# Archaeal riboflavin kinase: an antibody Fv on an acidic helix

One glutamate stands out at this site. It sits on a helix of riboflavin kinase, and the starting antibody surrounds it with a lysine, an arginine and a tyrosine. Every structure and every effect on binding here is computed, taken from how a structure prediction model rates the interface; nothing is measured.

HC is the antibody heavy chain and LC the light chain, each numbered sequentially from its first residue. Each round tests its changes on the incumbent, the best design so far.

Target, riboflavin kinase: MMVRIRGKVFSGKGEGKHYLKKSEYREFFSELLGGSVYPGTLNLRLAQKWGELKNWSSYKPKSYGKIFYKLGKLHQRDLSIPIVLVRPVLTDYEEKIIEVVARQHLKKELNLHDGDVVTIE

Starting design, HC then LC: VH: EVHLQQSGPELVKPGASVKMSCKTSGYTFTDYNMHWMKQSHGKSLEWIGGILVELDYATYNQKFKVRATLTVGRSSSTAYMDLRSLTSEDSAVYYCVRGSGKYFLILDVWGAGTTVTVSS VL: DIVLTQSPGSLTVSLGQRATISCRASESVDYADKDYMHWYQQKPGQSPKLLIYRASTLAFGIPARFNGSGSGTDFALTINPVEADDVATYFCQQSKSDPFTFGGGTKLEIK

Predicted structure:
Amino acid sequence: MMVRIRGKVFSGKGEGKHYLKKSEYREFFSELLGGSVYPGTLNLRLAQKWGELKNWSSYKPKSYGKIFYKLGKLHQRDLSIPIVLVRPVLTDYEEKIIEVVARQHLKKELNLHDGDVVTIE
Amino acid sequence: EVHLQQSGPELVKPGASVKMSCKTSGYTFTDYNMHWMKQSHGKSLEWIGGILVELDYATYNQKFKVRATLTVGRSSSTAYMDLRSLTSEDSAVYYCVRGSGKYFLILDVWGAGTTVTVSS
Amino acid sequence: DIVLTQSPGSLTVSLGQRATISCRASESVDYADKDYMHWYQQKPGQSPKLLIYRASTLAFGIPARFNGSGSGTDFALTINPVEADDVATYFCQQSKSDPFTFGGGTKLEIK
């Protein structure tokens, strides 16, 4: 049984793109998603705290810090796209903020703007 | 020991469909992806598509996208390929192949193949 | 689609000689500082077996006389020394871009 959560798009300072510039992280995400990944993230404010979600996985590359992630899907209209949810490391953010990695450029592929709502599962 | 057990040979007429299976054992099915390959007699291999098993999400070679459907049965640890509207050009051996470990883009364990013969 | 061109199409060598098979890609197979080029051995009547992954890493259980080399677009598989058990067709394959594609194969025979 998959849990579905709503999330609102926003433009953050987060530039998850800095870890996506690093080849160890890009390789890891491409292995999870079955091919090369878009070198940026989609930022979401979730309807509930990500700390309330269970079964997070972790990955520790040789050269960089550990990350916590979940493999899942993003749904918008009748499209469903594989994604990786990545927990942000910033301590001053609410625990509702998550970064999304995908093979696609999600804002362009789904025509998303700040404030738009998507569903994650 | 990792094993991929493919279903038996198929002899079908043009226009028919086949659904072949790939039952896995010796590993956690949802930790690895599955790919399907076609090899015509005496020729090289063509990638039909792959499925992200944990997500039940398939990606296809555009050449096969209209006629092929990849699915999984998690409770039976089995991958399936449905190939439709067969012609004589579809006569081939079809392999299921596991994507390896943390390198899902590396194809490490192959089934023995399912031979499909399309005859009029 | 990335086209992989293998040469030669067939190769006949004596036991104990070196065999070299080349694979050229129509565009780079590099992603995330790794080359996603792989080599397989297919013996008559059998399914393919992974020999080398990511250009140069031996797959588990493959003898050290198999060696992969190259980067970007130009790759080679070297077998040295060639043994009787090596009679097979060898394929290169890329997984950098969808669709995954294969070279046309090189048939190795022993005289």

The glutamate is target E27. LC K34 and R54 form salt bridges with it, and LC Y36 hydrogen-bonds to it. One helical turn on, target E31 faces the HC CDR3 loop. HC CDR2 covers a greasy patch formed by target L33, L71 and P82.

## Round 1: HC L52V, HC Y103R, HC F104Y, LC A32V

In CDR-H2, L52 packs against target L33 and P82. In CDR-H3, Y103 packs against target E31, while F104 bonds to E31 through its backbone. In CDR-L1, A32 nestles against target S23, R26 and E27.

Together the changes are predicted to be very harmful, and the incumbent stays. The model cannot place the variant reliably, so there are no new contacts to read. Valine's extra bulk at the closely packed A32 may contribute, but the four changes cannot be separated.

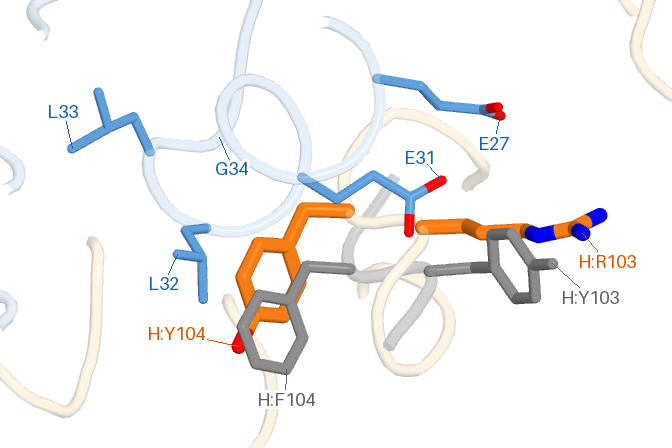
HC F104Y and Y103R near target E27, E31, L32, L33 and G34, with old side chains in gray, new ones in orange and the target's residues in blue. These views use one predicted model apiece and draw its polar contacts as dashes; a bond that most other predictions lack is treated as absent in the text.

## Round 2: HC Y57K, HC Y103V, LC Y31F, LC Y36S

HC Y57, in CDR-H2, packs on target P82, and HC Y103 on target E31. In CDR-L1, Y31 packs on target R26, S30 and S36 and hydrogen-bonds to the backbone of V37; Y36 hydrogen-bonds to target E27 and E31.

Predicted binding is reduced, so the incumbent is kept. HC K57 stays on P82 and gains a bond to the backbone of target S80, but HC V103 makes only slight contact with E31. LC F31 loses R26 and the V37 bond, and LC S36 finds no stable partner. Losing two tyrosine hydroxyls from CDR-L1 probably costs polar contacts, though the group hides each change's share.

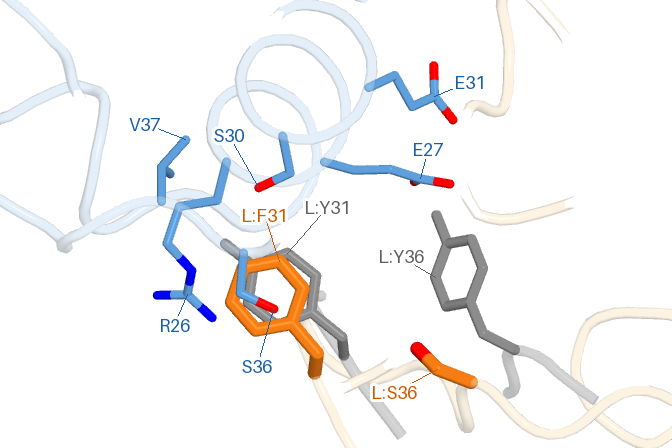
LC Y31F and Y36S, with target R26, E27, S30, E31, S36 and V37.

## Round 3: HC E54K

E54 sits in CDR-H2 and packs against target L71.

This single change is predicted to be helpful, and the variant becomes the incumbent. Yet K54 touches L71 only lightly, less than the glutamate did. The contacts do not explain the gain.

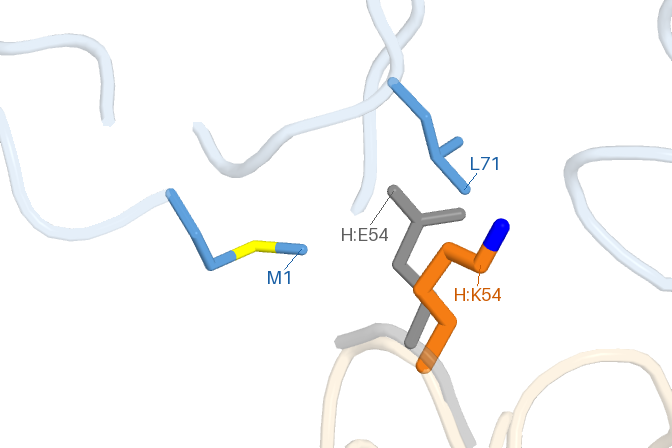
HC E54K, with target M1 and L71.

## Round 4: LC D98L

D98, in CDR-L3, forms a salt bridge with target R103.

Predicted binding is reduced, and the incumbent remains. L98 only grazes target G34 and R103. New hydrogen bonds appear elsewhere: HC Y57 to the backbone of target S80, HC T59 to R103, and LC Y36 to E27. They do not seem to make up for the lost charge pairing, since leucine cannot form a salt bridge.

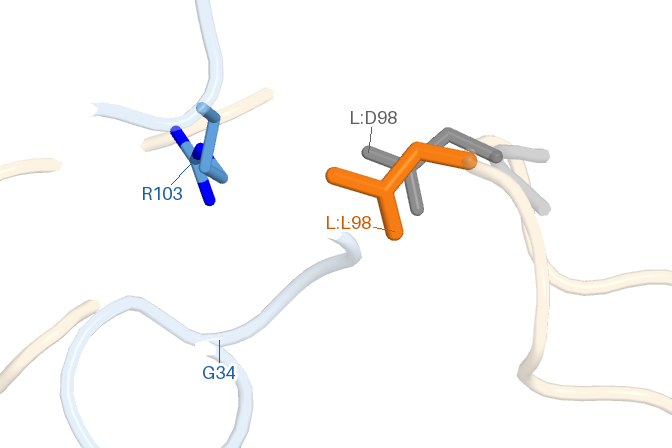
LC D98L, with target G34 and R103.

## Round 5: HC Y57F

In the incumbent, Y57 packs on target P82, and its hydroxyl has no listed partner.

The change is predicted to be harmless: binding is about the same, and the incumbent is not replaced. F57 still packs on P82, and neighboring HC L55 now also packs on target K73. The aromatic ring probably does most of the work here.

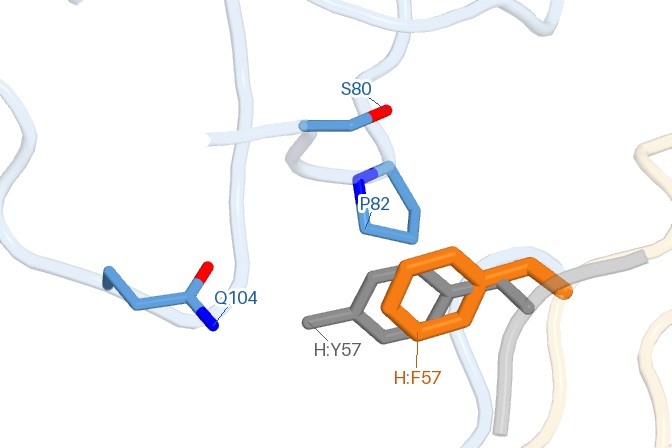
HC Y57F, with target S80, P82 and Q104.

## Round 6: HC Y57W, LC Y31F, LC K34I, LC K96L

HC Y57 packs on target P82. LC Y31 holds R26, S30, S36 and the backbone of V37, LC K34 pairs with E27, and LC K96, in CDR-L3, lightly touches target S36.

Predicted binding is greatly reduced; the incumbent stands. With no dependable placement, the new contacts are unknown. Isoleucine cannot answer E27's charge as lysine does, a plausible part of the loss, but the changes came together.

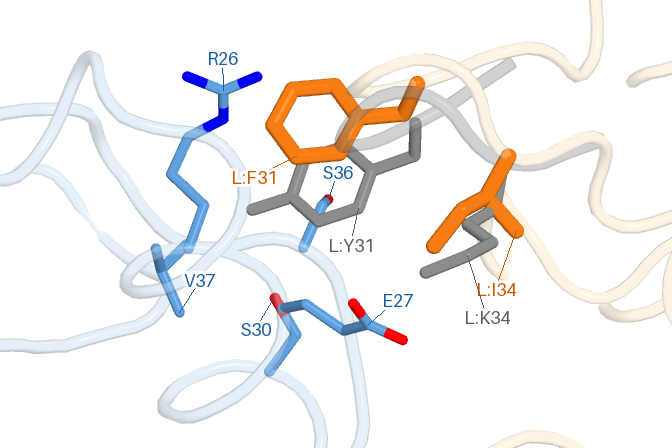
LC Y31F and K34I, the variant laid onto the earlier design's pose, with target R26, E27, S30, S36 and V37.

## Round 7: HC K54P, LC A32G, LC Y36E, LC R54E

HC K54 lightly touches target L71. LC A32 packs on S23, R26 and E27, LC Y36 lies at the edge of E27, and LC R54, in CDR-L2, forms a salt bridge with E27.

The set is predicted to be very harmful, leaving the incumbent in place. The model offers no trustworthy arrangement to inspect. Two new glutamates near target E27 would likely repel it, though no single change can be blamed.

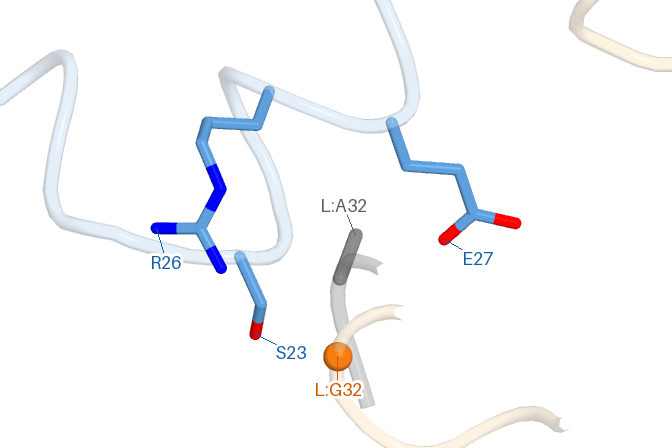
LC A32G, the variant laid onto the earlier design's pose, with target S23, R26 and E27.

## Round 8: LC R54Y

R54 forms its salt bridge with target E27.

For this lone change, predicted binding is greatly reduced, and the incumbent holds. Y54 cannot be placed with confidence. Tyrosine lacks arginine's positive charge, so a lost salt bridge is the likely reason.

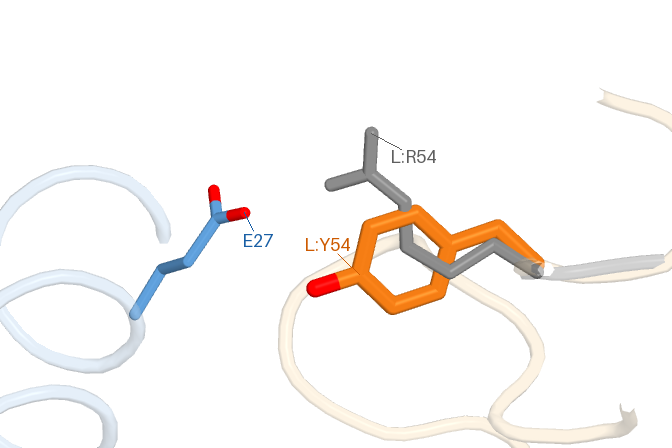
LC R54Y, the variant laid onto the earlier design's pose, with target E27.

## Round 9: HC L55M, HC L105I, LC Y31P, LC D33E

HC L55 packs on target L71, G72 and P82, and its backbone bonds to K73. HC L105, in CDR-H3, packs on G34. LC Y31 spans R26, S30, S36 and V37, while LC D33, in CDR-L1, hydrogen-bonds to S23 and packs on it.

The combination is predicted to be very harmful, so the incumbent is unchanged. Its binding pose is too uncertain to give contacts. Proline lacks tyrosine's ring and hydroxyl, a likely loss, but this round cannot isolate it.

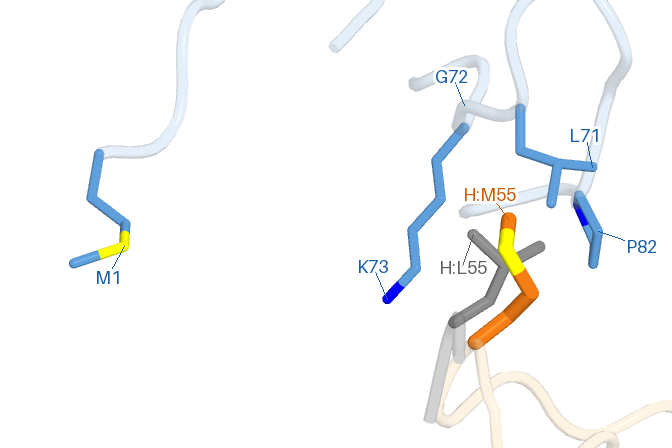
HC L55M, with target M1, L71, G72, K73 and P82.

## Round 10: LC K96Q

K96 makes slight contact with target S36.

Predicted binding is reduced, and the incumbent stays. Q96 actually gains a hydrogen bond from its backbone to S36. That makes the result hard to explain from the contacts.

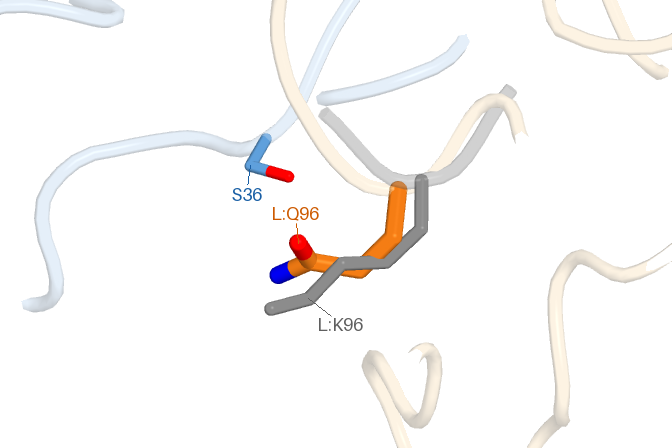
LC K96Q, with target S36.

## Round 11: HC G101L, LC Y31K

HC G101, in CDR-H3, has no stable target contact. LC Y31 packs on target R26, S30 and S36 and bonds to the backbone of V37.

The pair is predicted to be very harmful; the incumbent is retained. No reliable pose shows where the new side chains go. Lysine gives up the aromatic ring at LC 31, which may matter, but HC G101L could also be responsible.

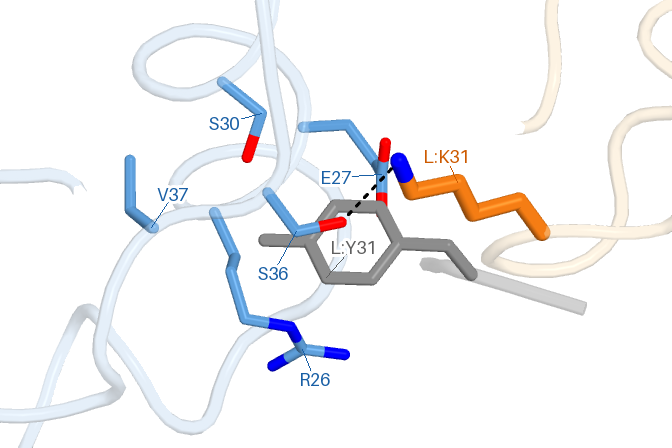
LC Y31K, with target R26, E27, S30, S36 and V37.

## Round 12: LC Y31P

Here the proline from round 9 is tried alone, replacing the same Y31 contacts with target R26, S30, S36 and V37.

Predicted binding is again greatly reduced, and the incumbent survives. The model still finds no convincing placement. This change is therefore damaging by itself, probably through loss of the ring and hydroxyl.

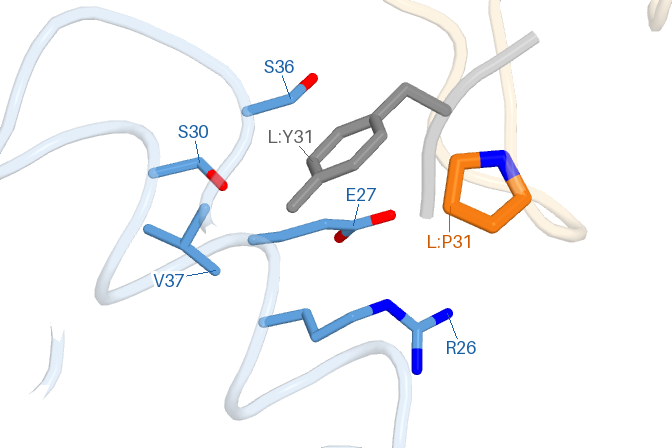
LC Y31P, with target R26, E27, S30, S36 and V37.

## Round 13: HC Y103G, LC D98L

HC Y103 now only brushes target E31. LC D98 has its salt bridge with target R103.

Predicted binding is improved, and this pair becomes the incumbent. G103 still lightly touches E31, and L98 lightly touches G34 and R103. HC L105 gains packing on S30, while HC L52 loses L33. D98L alone reduced predicted binding on the same incumbent, so Y103G appears to offset it, perhaps by removing bulk from CDR-H3.

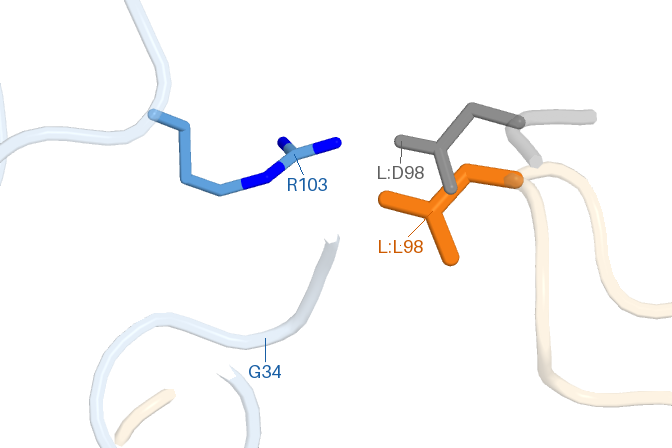
LC D98L, with target G34 and R103.

## Round 14: LC K34H

K34 packs on target E27 and forms a salt bridge with it.

The change is predicted to be harmless, with binding essentially level; the incumbent is kept. H34 packs on E27 and hydrogen-bonds to it. A polar partner for the glutamate seems to be enough here.

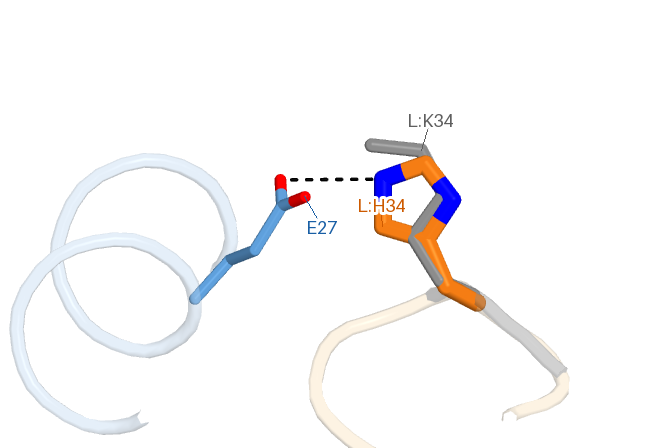
LC K34H, with target E27.

## Round 15: HC F104E

F104 packs on target G34, and its backbone hydrogen-bonds to E31.

Predicted binding is greatly reduced, so the incumbent stays. E104 hardly meets E31. HC L105 loses packing on E31, LC Y31 on S30 and LC A32 on E27, despite new contacts from HC L52 to L33, HC Y57 to the S80 backbone and HC T59 to R103. Repulsion between two acids is a likely cause.

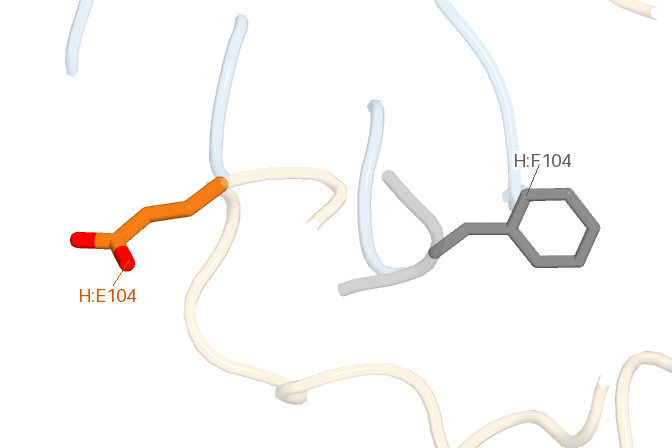
HC F104E, the old binder laid onto the new pose, with no target residue close enough to be drawn.

## Round 16: HC L52A, HC L105K, LC Y31E, LC L98W

HC L52 packs on target P82. HC L105 packs on S30, E31 and G34, with a backbone bond to E31. LC Y31 holds R26, S30, S36 and V37, and LC L98 lightly touches G34 and R103.

This set is predicted to be very harmful, and the incumbent remains. No confident arrangement emerges. Alanine at HC 52 offers less greasy surface than leucine, one possible loss among four inseparable changes.

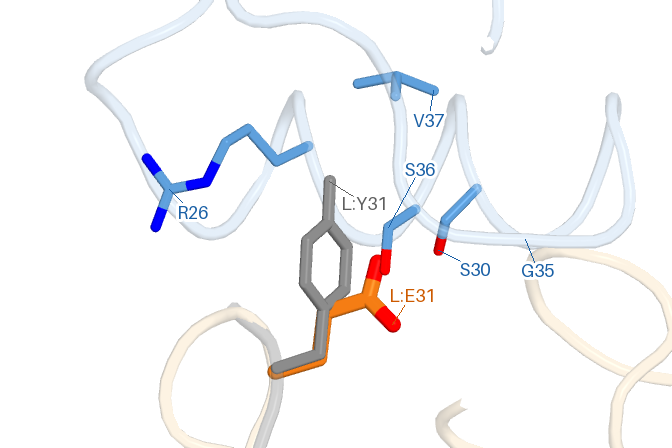
LC Y31E, the variant laid onto the earlier design's pose, with target R26, S30, G35, S36 and V37.

## Round 17: HC G99T, HC D108A, LC K34H, LC F100W

HC G99 and D108, both in CDR-H3, and LC F100, in CDR-L3, have no stable target contacts. LC K34 packs on and pairs with target E27.

Predicted binding is improved, and the variant becomes the incumbent. HC T99 hydrogen-bonds to E31, LC H34 to E27, and LC W100 lightly touches G34; HC A108 remains without a contact. HC N33 and Y57 gain bonds to the backbones of E31 and S80, and HC L52 regains L33, while F104 loses its contacts. Threonine's added hydroxyl may help at E31, but the group does not isolate it.

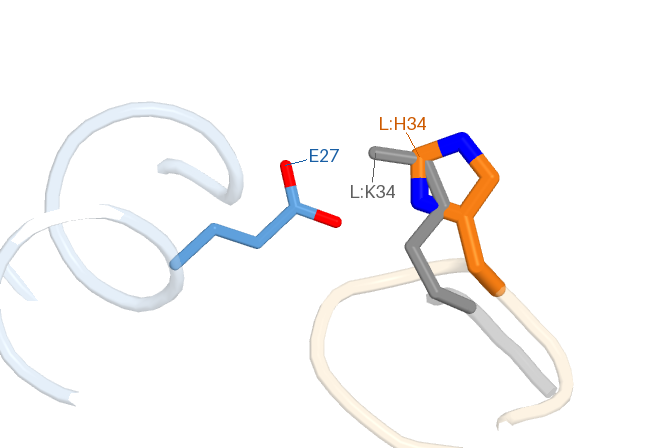
LC K34H, the old binder laid onto the new pose, with target E27.

## The final design

The round 17 design is the overall best, with predicted binding far better than the start. It carries HC E54K, G99T, Y103G and D108A, and LC K34H, D98L and F100W.

Final design, HC then LC: VH: EVHLQQSGPELVKPGASVKMSCKTSGYTFTDYNMHWMKQSHGKSLEWIGGILVKLDYATYNQKFKVRATLTVGRSSSTAYMDLRSLTSEDSAVYYCVRTSGKGFLILAVWGAGTTVTVSS VL: DIVLTQSPGSLTVSLGQRATISCRASESVDYADHDYMHWYQQKPGQSPKLLIYRASTLAFGIPARFNGSGSGTDFALTINPVEADDVATYFCQQSKSLPWTFGGGTKLEIK

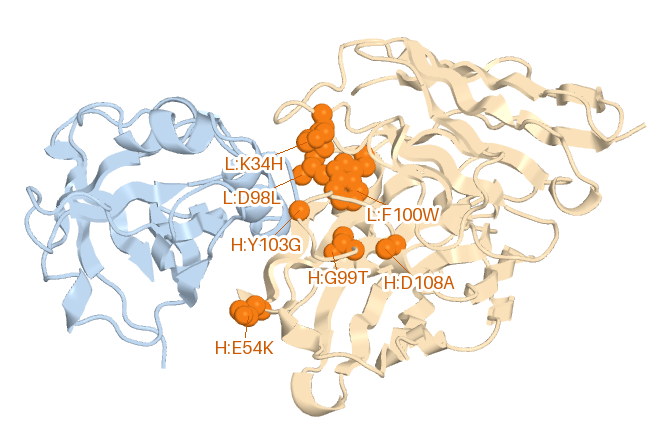
The whole final complex, with the target in pale blue, the binder in pale orange and the side chains that differ from the start as orange spheres.

## What this target wants from a binder

The predictions favor polar or positive side chains around target E27. Keep arginine at LC 54: tyrosine alone is very harmful there. At LC 34, lysine and histidine serve about equally well. Keep tyrosine at LC 31, where proline alone is very harmful and phenylalanine, lysine and glutamate appear only in losing groups.

Around E31, avoid glutamate at HC 104. Glycine at HC 103 and threonine at HC 99 belong to improved combinations, but neither is proven alone.

On the greasy patch, an aromatic ring at HC 57 is favored; phenylalanine matches tyrosine, though tryptophan fails within a group. Leucines at HC 52, 55 and 105 look worth keeping, as does alanine at LC 32, but their replacements were never tested singly. Lysine is favored over glutamate at HC 54, and over glutamine at LC 96, for reasons the contacts leave open.

Finally, judge LC 98 in context: leucine reduces predicted binding alone, yet belongs to an improved design alongside HC Y103G.